User: A tryptophan sits amid the helices of this site on the flagellar protein FliJ from Rhodobacterales. How does my minibinder meet it?

Target: MTDYTQLATITEILLETELKRVRSHRQEVAALDLSLKQMDALREAALADGETVTARQQIGADTLWQGWLVQKRVELLRHMALAKAREDESLSHARRAFSRAQAAAALIGDQQRAARAKQMKTEADRLDALGTLRRVSSGDPA

Starting minibinder: SALIFLQMALLELSKTPSGKKIAEKVINGEITLEEAKRLFSEVVSKSDWSEEKKEGTRKALEGLNEDSFEILRIFFKLASM

Predicted structure:
């Protein structure tokens, strides 16, 4: 008799591990999305600012700031694309782990149904044998 | 704009040990607007910047209010990533 309980336990542990990875990658995607939104807010606030220092200082700082902002945005978008790819990969791994856990559970269920059917047949055969013995004992022709 | 100038000036200061410590406190919400103005002004005064740049930075710091201070916090957070 094959013991599927250990298989089910192992597949459940592996599934939990994969689900933790999915959660971690979703948190990373959410954090990067927030950072991109904050960058947009920073740009909007700077565009609305009317206060000035000397024109020469502002021109140089504006150029450096715009370069920094473009570079940072590209960097964040690259990290976002990688994070989304990792999330997609982790979802594929989780789906496979779930299918394996589901298959293990199905094997246990099949075993239990087969065992129950055999027990019911054994009891029915026992009752039939008792009835046969009673008929033979009481129905003996003289 | 004055906020853009200030952001880039303070980013430069944050590369020094003293400026980095102040920037980290701004990110973490550990200091108030007035404390930040005072601490950054001290670092600016001790810097080797031209007097024109020091004065421009001090003037930009005086112009900070709670709204622009929150923008500065966001800027430092993004820069630290």
């Amino acid at each position: 008799m094959t013991d599927y309980t250990q298989l089910a336990t192992i597949t459940e542990i592996l599934l939990e591990t994969e689900l933790k990875r999915v959660r971690s990658h979703r948190q990373e995607v959410a954090a990067l999305d927030l950072s991109l939104k904050q960058m947009d807010a920073l740009r909007e606030a700077a565009l609305a600012d009317g206060e000035t220092v000397t024109a020469r200082q502002q021109i140089g700082a504006d150029t450096l700031w715009q370069g920094w902002l473009v570079q940072k945005r590209v960097e964040l978008l690259r990290h976002m694309a990688l994070a989304k790819a990792r999330e997609d990969e982790s979802l594929s791994h989780a789906r496979r782990a779930f299918s394996r856990a589901q298959a293990a559970a199905a094997l246990i269920g099949d075993q239990q149904r087969a065992a129950r059917a055999k027990q019911m047949k054994t009891e029915a055969d026992r009752l039939d044998a008792l009835g046969t013995l009673r008929r033979v004992s009481s129905g003996d022709p003289a | 704009s004055a906020l853009i100038f200030l952001q880039m000036a303070l980013l430069e200061l944050s590369k020094t040990p003293s400026g980095k410590k102040i920037a980290e406190k701004v990110i973490n919400g550990e200091i108030t607007l007035e404390e930040a103005k005072r601490l950054f002004s001290e670092v600016v005064s001790k810097s080797d910047w031209s007097e024109e740049k020091k004065e421009g930075t001090r003037k930009a710091l005086e112009g900070l209010n709670e709204d622009s201070f929150e923008i500065l916090r966001i800027f430092f957070k993004l820069a630290s990533m």

Reply: That tryptophan, the target's W65, touches I4, Q7 and M8 on binder helix 1, while binder helix 5 lies along target residues including M39, L42 and W68. The structures are computed, as is every verdict on whether a mutation strengthens, weakens or maintains binding; nothing is measured. Each design is compared with the baseline, the best one so far.

User: What does E52K do in binder helix 4?

Reply: Computed binding goes down. E52 forms a salt bridge with the target's R56 and a backbone hydrogen bond with its Q57. The lysine design has no reliably predicted pose, but repulsion from R56 is a plausible cause.

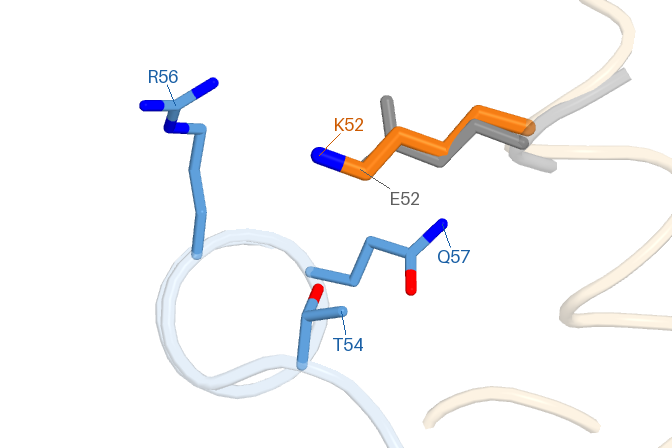
E52K beside target T54, R56 and Q57, with the old side chain gray, the new one orange and target residues blue. Dashes in these pictures mark polar contacts in a single prediction; the description keeps to bonds found in a majority of the models.

User: And Q7Y, in helix 1?

Reply: This design is expected to be a much weaker binder. Q7 hydrogen-bonds to target W65, and with tyrosine the binder's placement becomes uncertain. The rigid ring may be too bulky here.

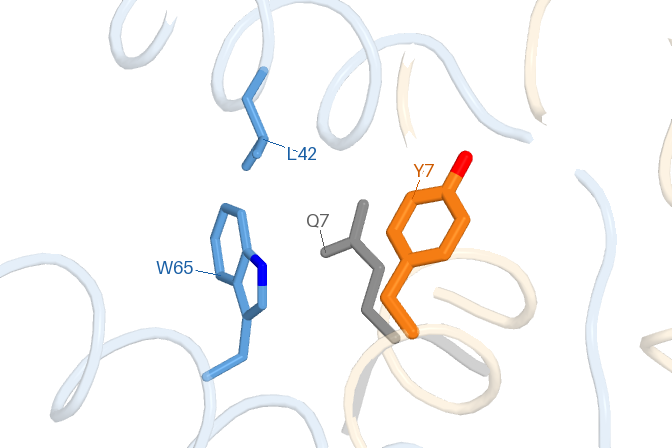
Q7Y laid onto the baseline's pose, with target L42 and W65.

User: How about I4M, in the same helix?

Reply: It scores about level with the baseline, so I4 stays. Both side chains rest against target A46 and W65, and methionine trades A61 for D62, while the binder's M8 gains target W68. Either hydrophobic residue seems to serve.

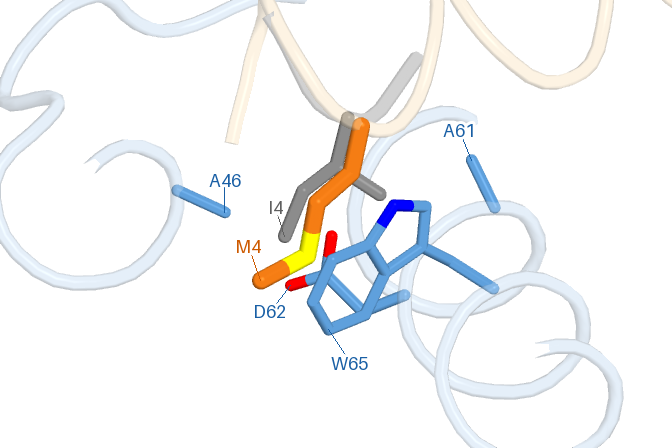
I4M with target A46, A61, D62 and W65.

User: What happens with I71N, in helix 5?

Reply: Computed binding goes up, and I71N joins the baseline. Isoleucine touches target A45, whereas asparagine lies against L42, and the binder's K77 gains a hydrogen bond to target Q38. The benefit may come from a small shift in how the helix sits.

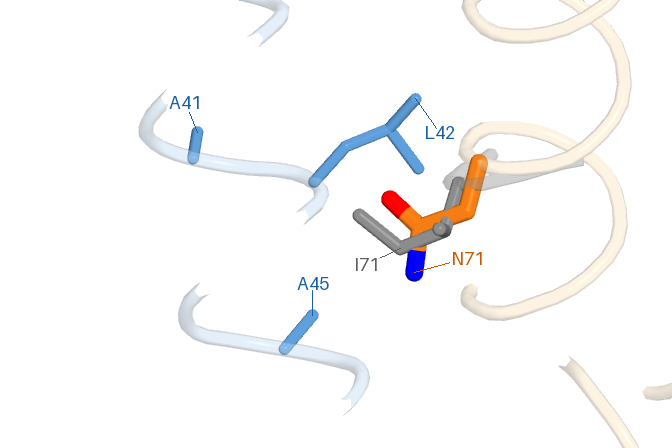
I71N with target A41, L42 and A45.

User: What about A2S, at the start of helix 1?

Reply: The design is predicted to bind more weakly. In the baseline, A2 touches target loop residue E51, and their backbones share a hydrogen bond. Serine instead bonds to the target's D49, T52 and G50 backbone. These new bonds may not repay the lost E51 contact and the cost of stripping water from polar groups.

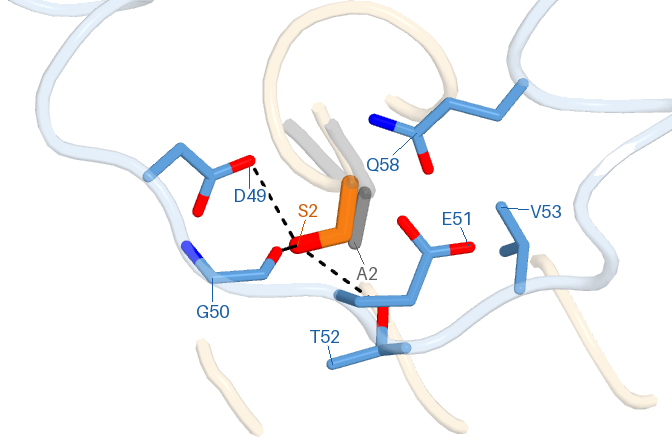
A2S among target D49, G50, E51 and T52.

User: How does L78M fare in helix 5?

Reply: It scores far below the baseline. L78 nestles against target S35 and M39 and makes a backbone hydrogen bond to K72. Methionine keeps that packing and adds target W68, but the bond disappears. Leucine's shape may hold the backbone where the bond can form.

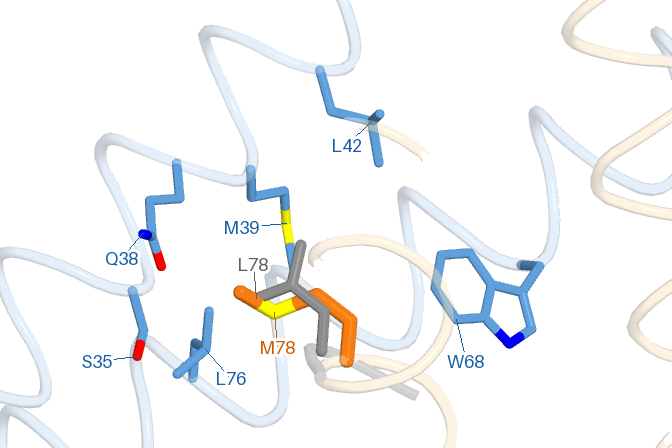
L78M with target S35, M39 and W68.

User: Back in helix 1, what does F5L do?

Reply: It makes a poorer predicted binder. The F5 ring covers target V53, Q57 and A61, while leucine only grazes A61. The salt bridge from binder E52 to target R56 also goes, and either loss could contribute.

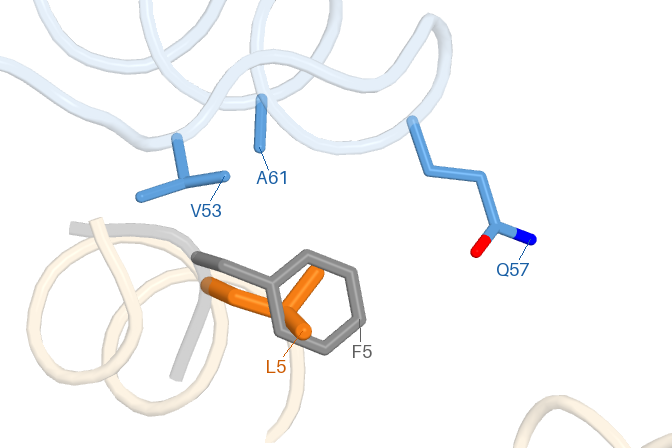
F5L with target V53, Q57 and A61.

User: And F5K?

Reply: Computed binding goes down sharply. No dependable pose emerges, so lysine's contacts are unknown. A charge may be unwelcome where the ring meets the target's nonpolar V53 and A61.

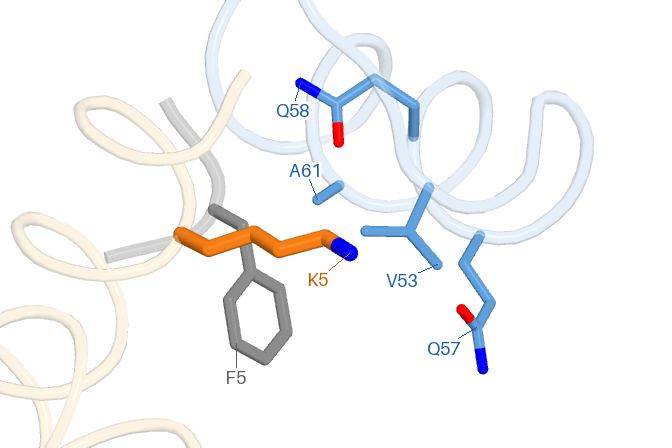
F5K with target V53, Q57, Q58 and A61.

User: What comes of M8F, also in helix 1?

Reply: The design is expected to be a weaker binder. Phenylalanine keeps methionine's contacts with target L64 and W65 and reaches W68. Elsewhere, binder S1 gains a backbone hydrogen bond to target D62, but binder A2 loses its bond to target E51 and binder A79 leaves W68. The ring may fit only by displacing other parts of the interface.

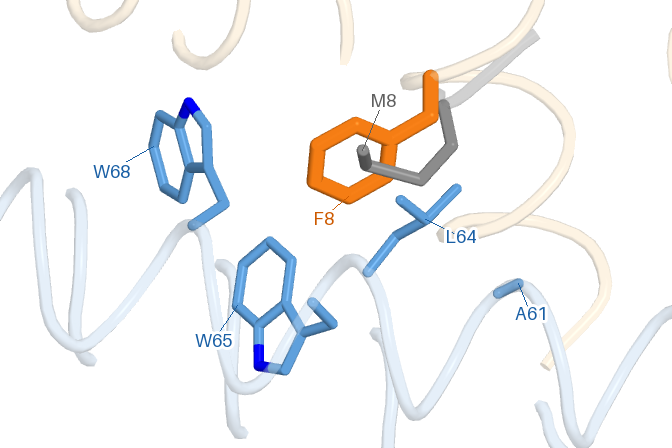
M8F with target L64, W65 and W68.

User: What about F69Y, in helix 5?

Reply: It is predicted to bind more tightly, so the baseline now carries I71N/F69Y. Neither ring makes lasting contact with the target, and the contacts don't explain the gain.

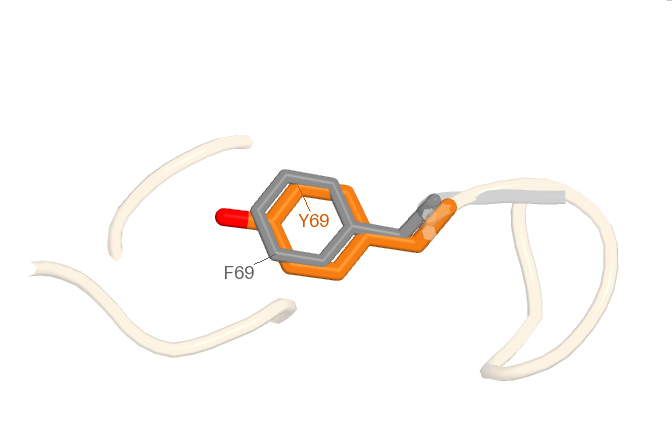
F69Y, with no target residue near enough to draw.

User: How does L78W compare?

Reply: It is a far poorer predicted binder. Tryptophan still meets target S35 and M39 and adds L76 but, like methionine, loses the backbone bond to K72. Binder N71 and K77 also let go of target L42 and Q38, and binder S1 swaps its hydrogen bond from target D49 to the A46 backbone. The large ring probably pushes helix 5 out of position.

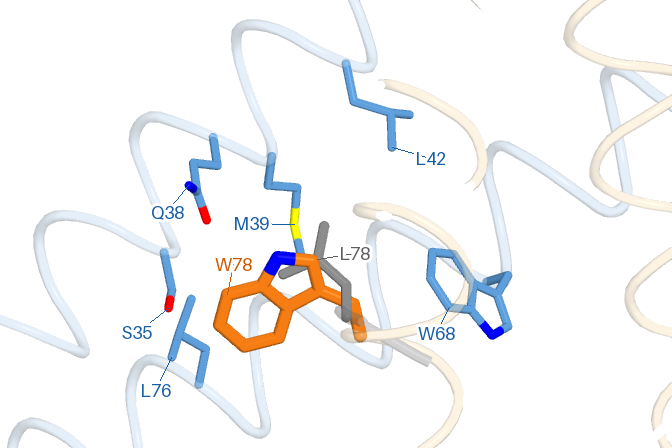
L78W with target S35, Q38, M39, L42 and L76.

User: And K59H, in helix 4?

Reply: Computed binding is essentially unchanged. Neither residue has a steady partner on the target, and binder A2 loses a backbone hydrogen bond to target D49 at no evident cost.

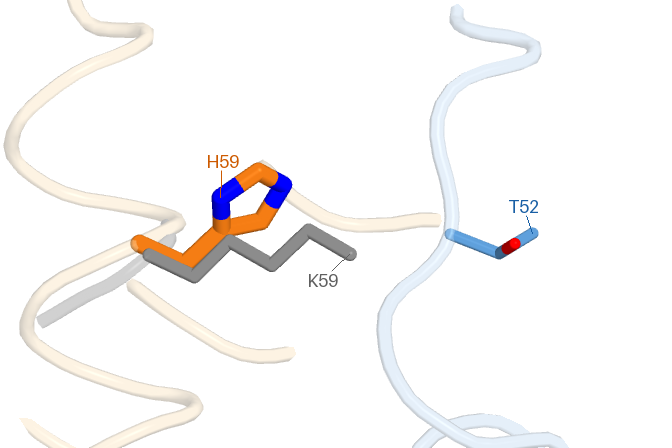
K59H near target T52.

User: What about K59S?

Reply: It scores on a par with the baseline, so K59 remains. Serine makes no persistent contact either, suggesting that this position matters little to the interface.

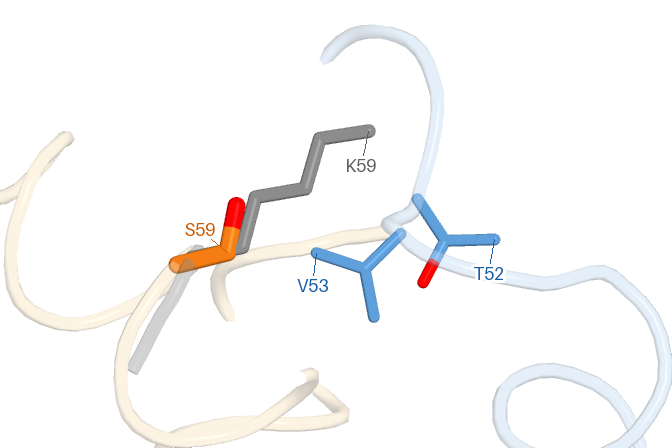
K59S near target T52 and V53.

User: What does F75L do in helix 5?

Reply: The design is predicted to bind much more weakly. Leucine touches target L42 and W68 just as phenylalanine does, though binder E52 loses its backbone bond to target Q57. Having the same neighbors need not mean fitting as well: the aromatic ring likely fills the space beside W68 more completely.

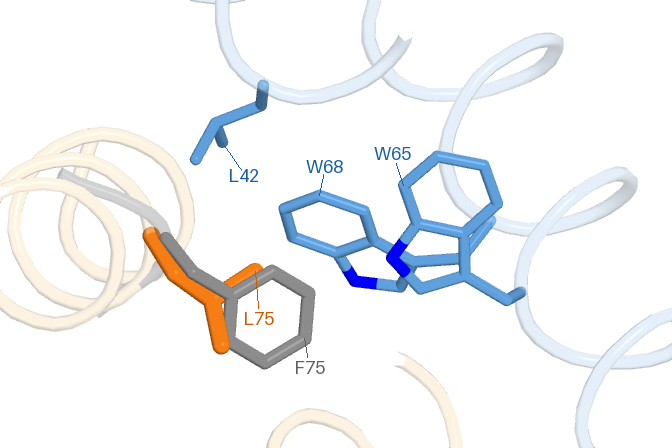
F75L with target L42, W65 and W68.

User: How about Q7M, in helix 1?

Reply: It scores above the baseline, which becomes Q7M/I71N/F69Y. Glutamine's hydrogen bond to target W65 gives way to packing against both L42 and W65. Binder S1 also gains a bond to the target's A46 backbone, while binder I4 loses touch with target D62. A flexible nonpolar chain seems to suit this hydrophobic patch in a way that tyrosine's ring does not.

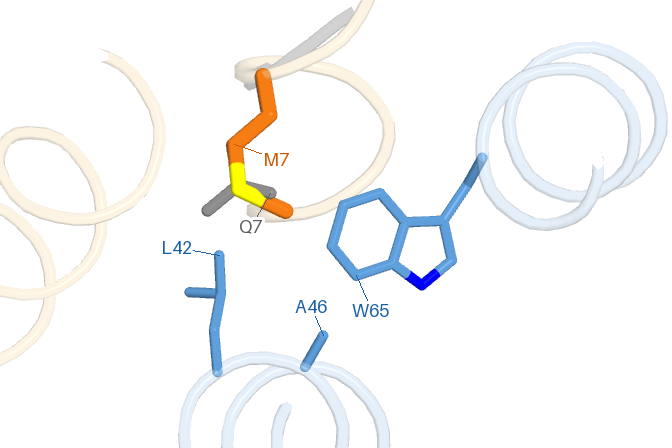
Q7M with target L42, A46 and W65.

User: And F5N?

Reply: Computed binding stays about the same, and F5 is kept. Asparagine only brushes target Q57, Q58 and A61, in place of the ring's packing on V53, Q57 and A61. Lost packing alone therefore can't account for the leucine and lysine results, and the contacts leave unclear why asparagine is tolerated.

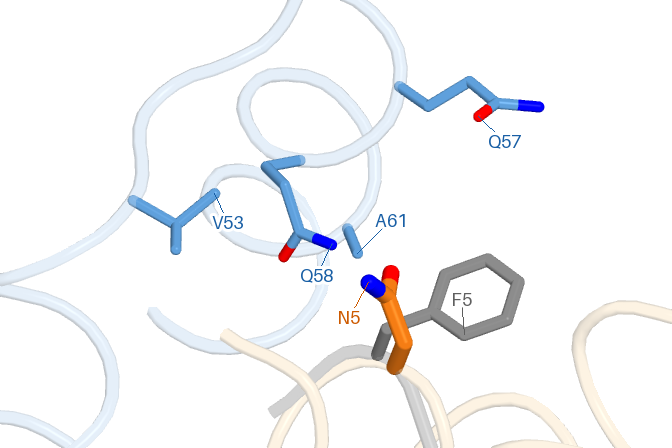
F5N with target V53, Q57, Q58 and A61.

User: Which design is best overall?

Reply: Q7M/I71N/F69Y, which is expected to be a far stronger binder than the starting design and has a confidently predicted interface.

Its sequence: SALIFLMMALLELSKTPSGKKIAEKVINGEITLEEAKRLFSEVVSKSDWSEEKKEGTRKALEGLNEDSYENLRIFFKLASM

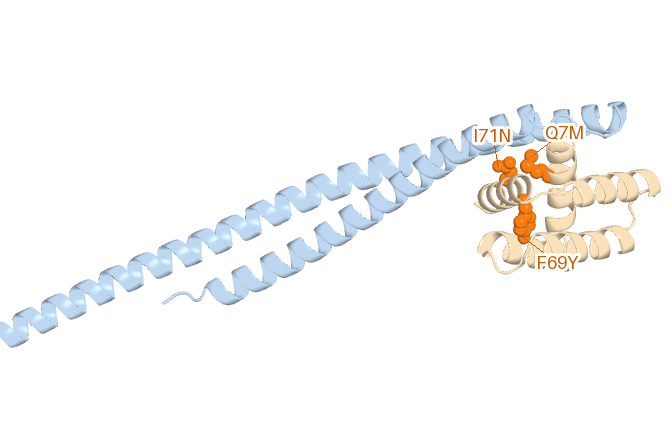
The final complex, with the target pale blue, the binder pale orange and the Q7M/I71N/F69Y side chains as orange spheres.

User: So what does this target want from a binder?

Reply: The predictions favor well-fitted hydrophobic side chains around the target's L42, W65 and W68. On binder helix 1, that means isoleucine or methionine at position 4 and flexible methionines at 7 and 8. On helix 5, it means phenylalanine at 75 and leucine at 78, with its backbone bond to target K72.

Around that core, they favor alanine at binder position 2 beside the target's loop, phenylalanine or asparagine at 5, glutamate over lysine at 52 and asparagine at 71. Tyrosine at 69 helps without a steady contact, and position 59 is tolerant.

They disfavor lysine or leucine at binder position 5, serine at 2, the rings tried at 7, 8 and 78, methionine at 78 and shrinking F75 to leucine. Added contacts alone are a poor guide, since several designs gain some while losing others and are predicted to bind more weakly.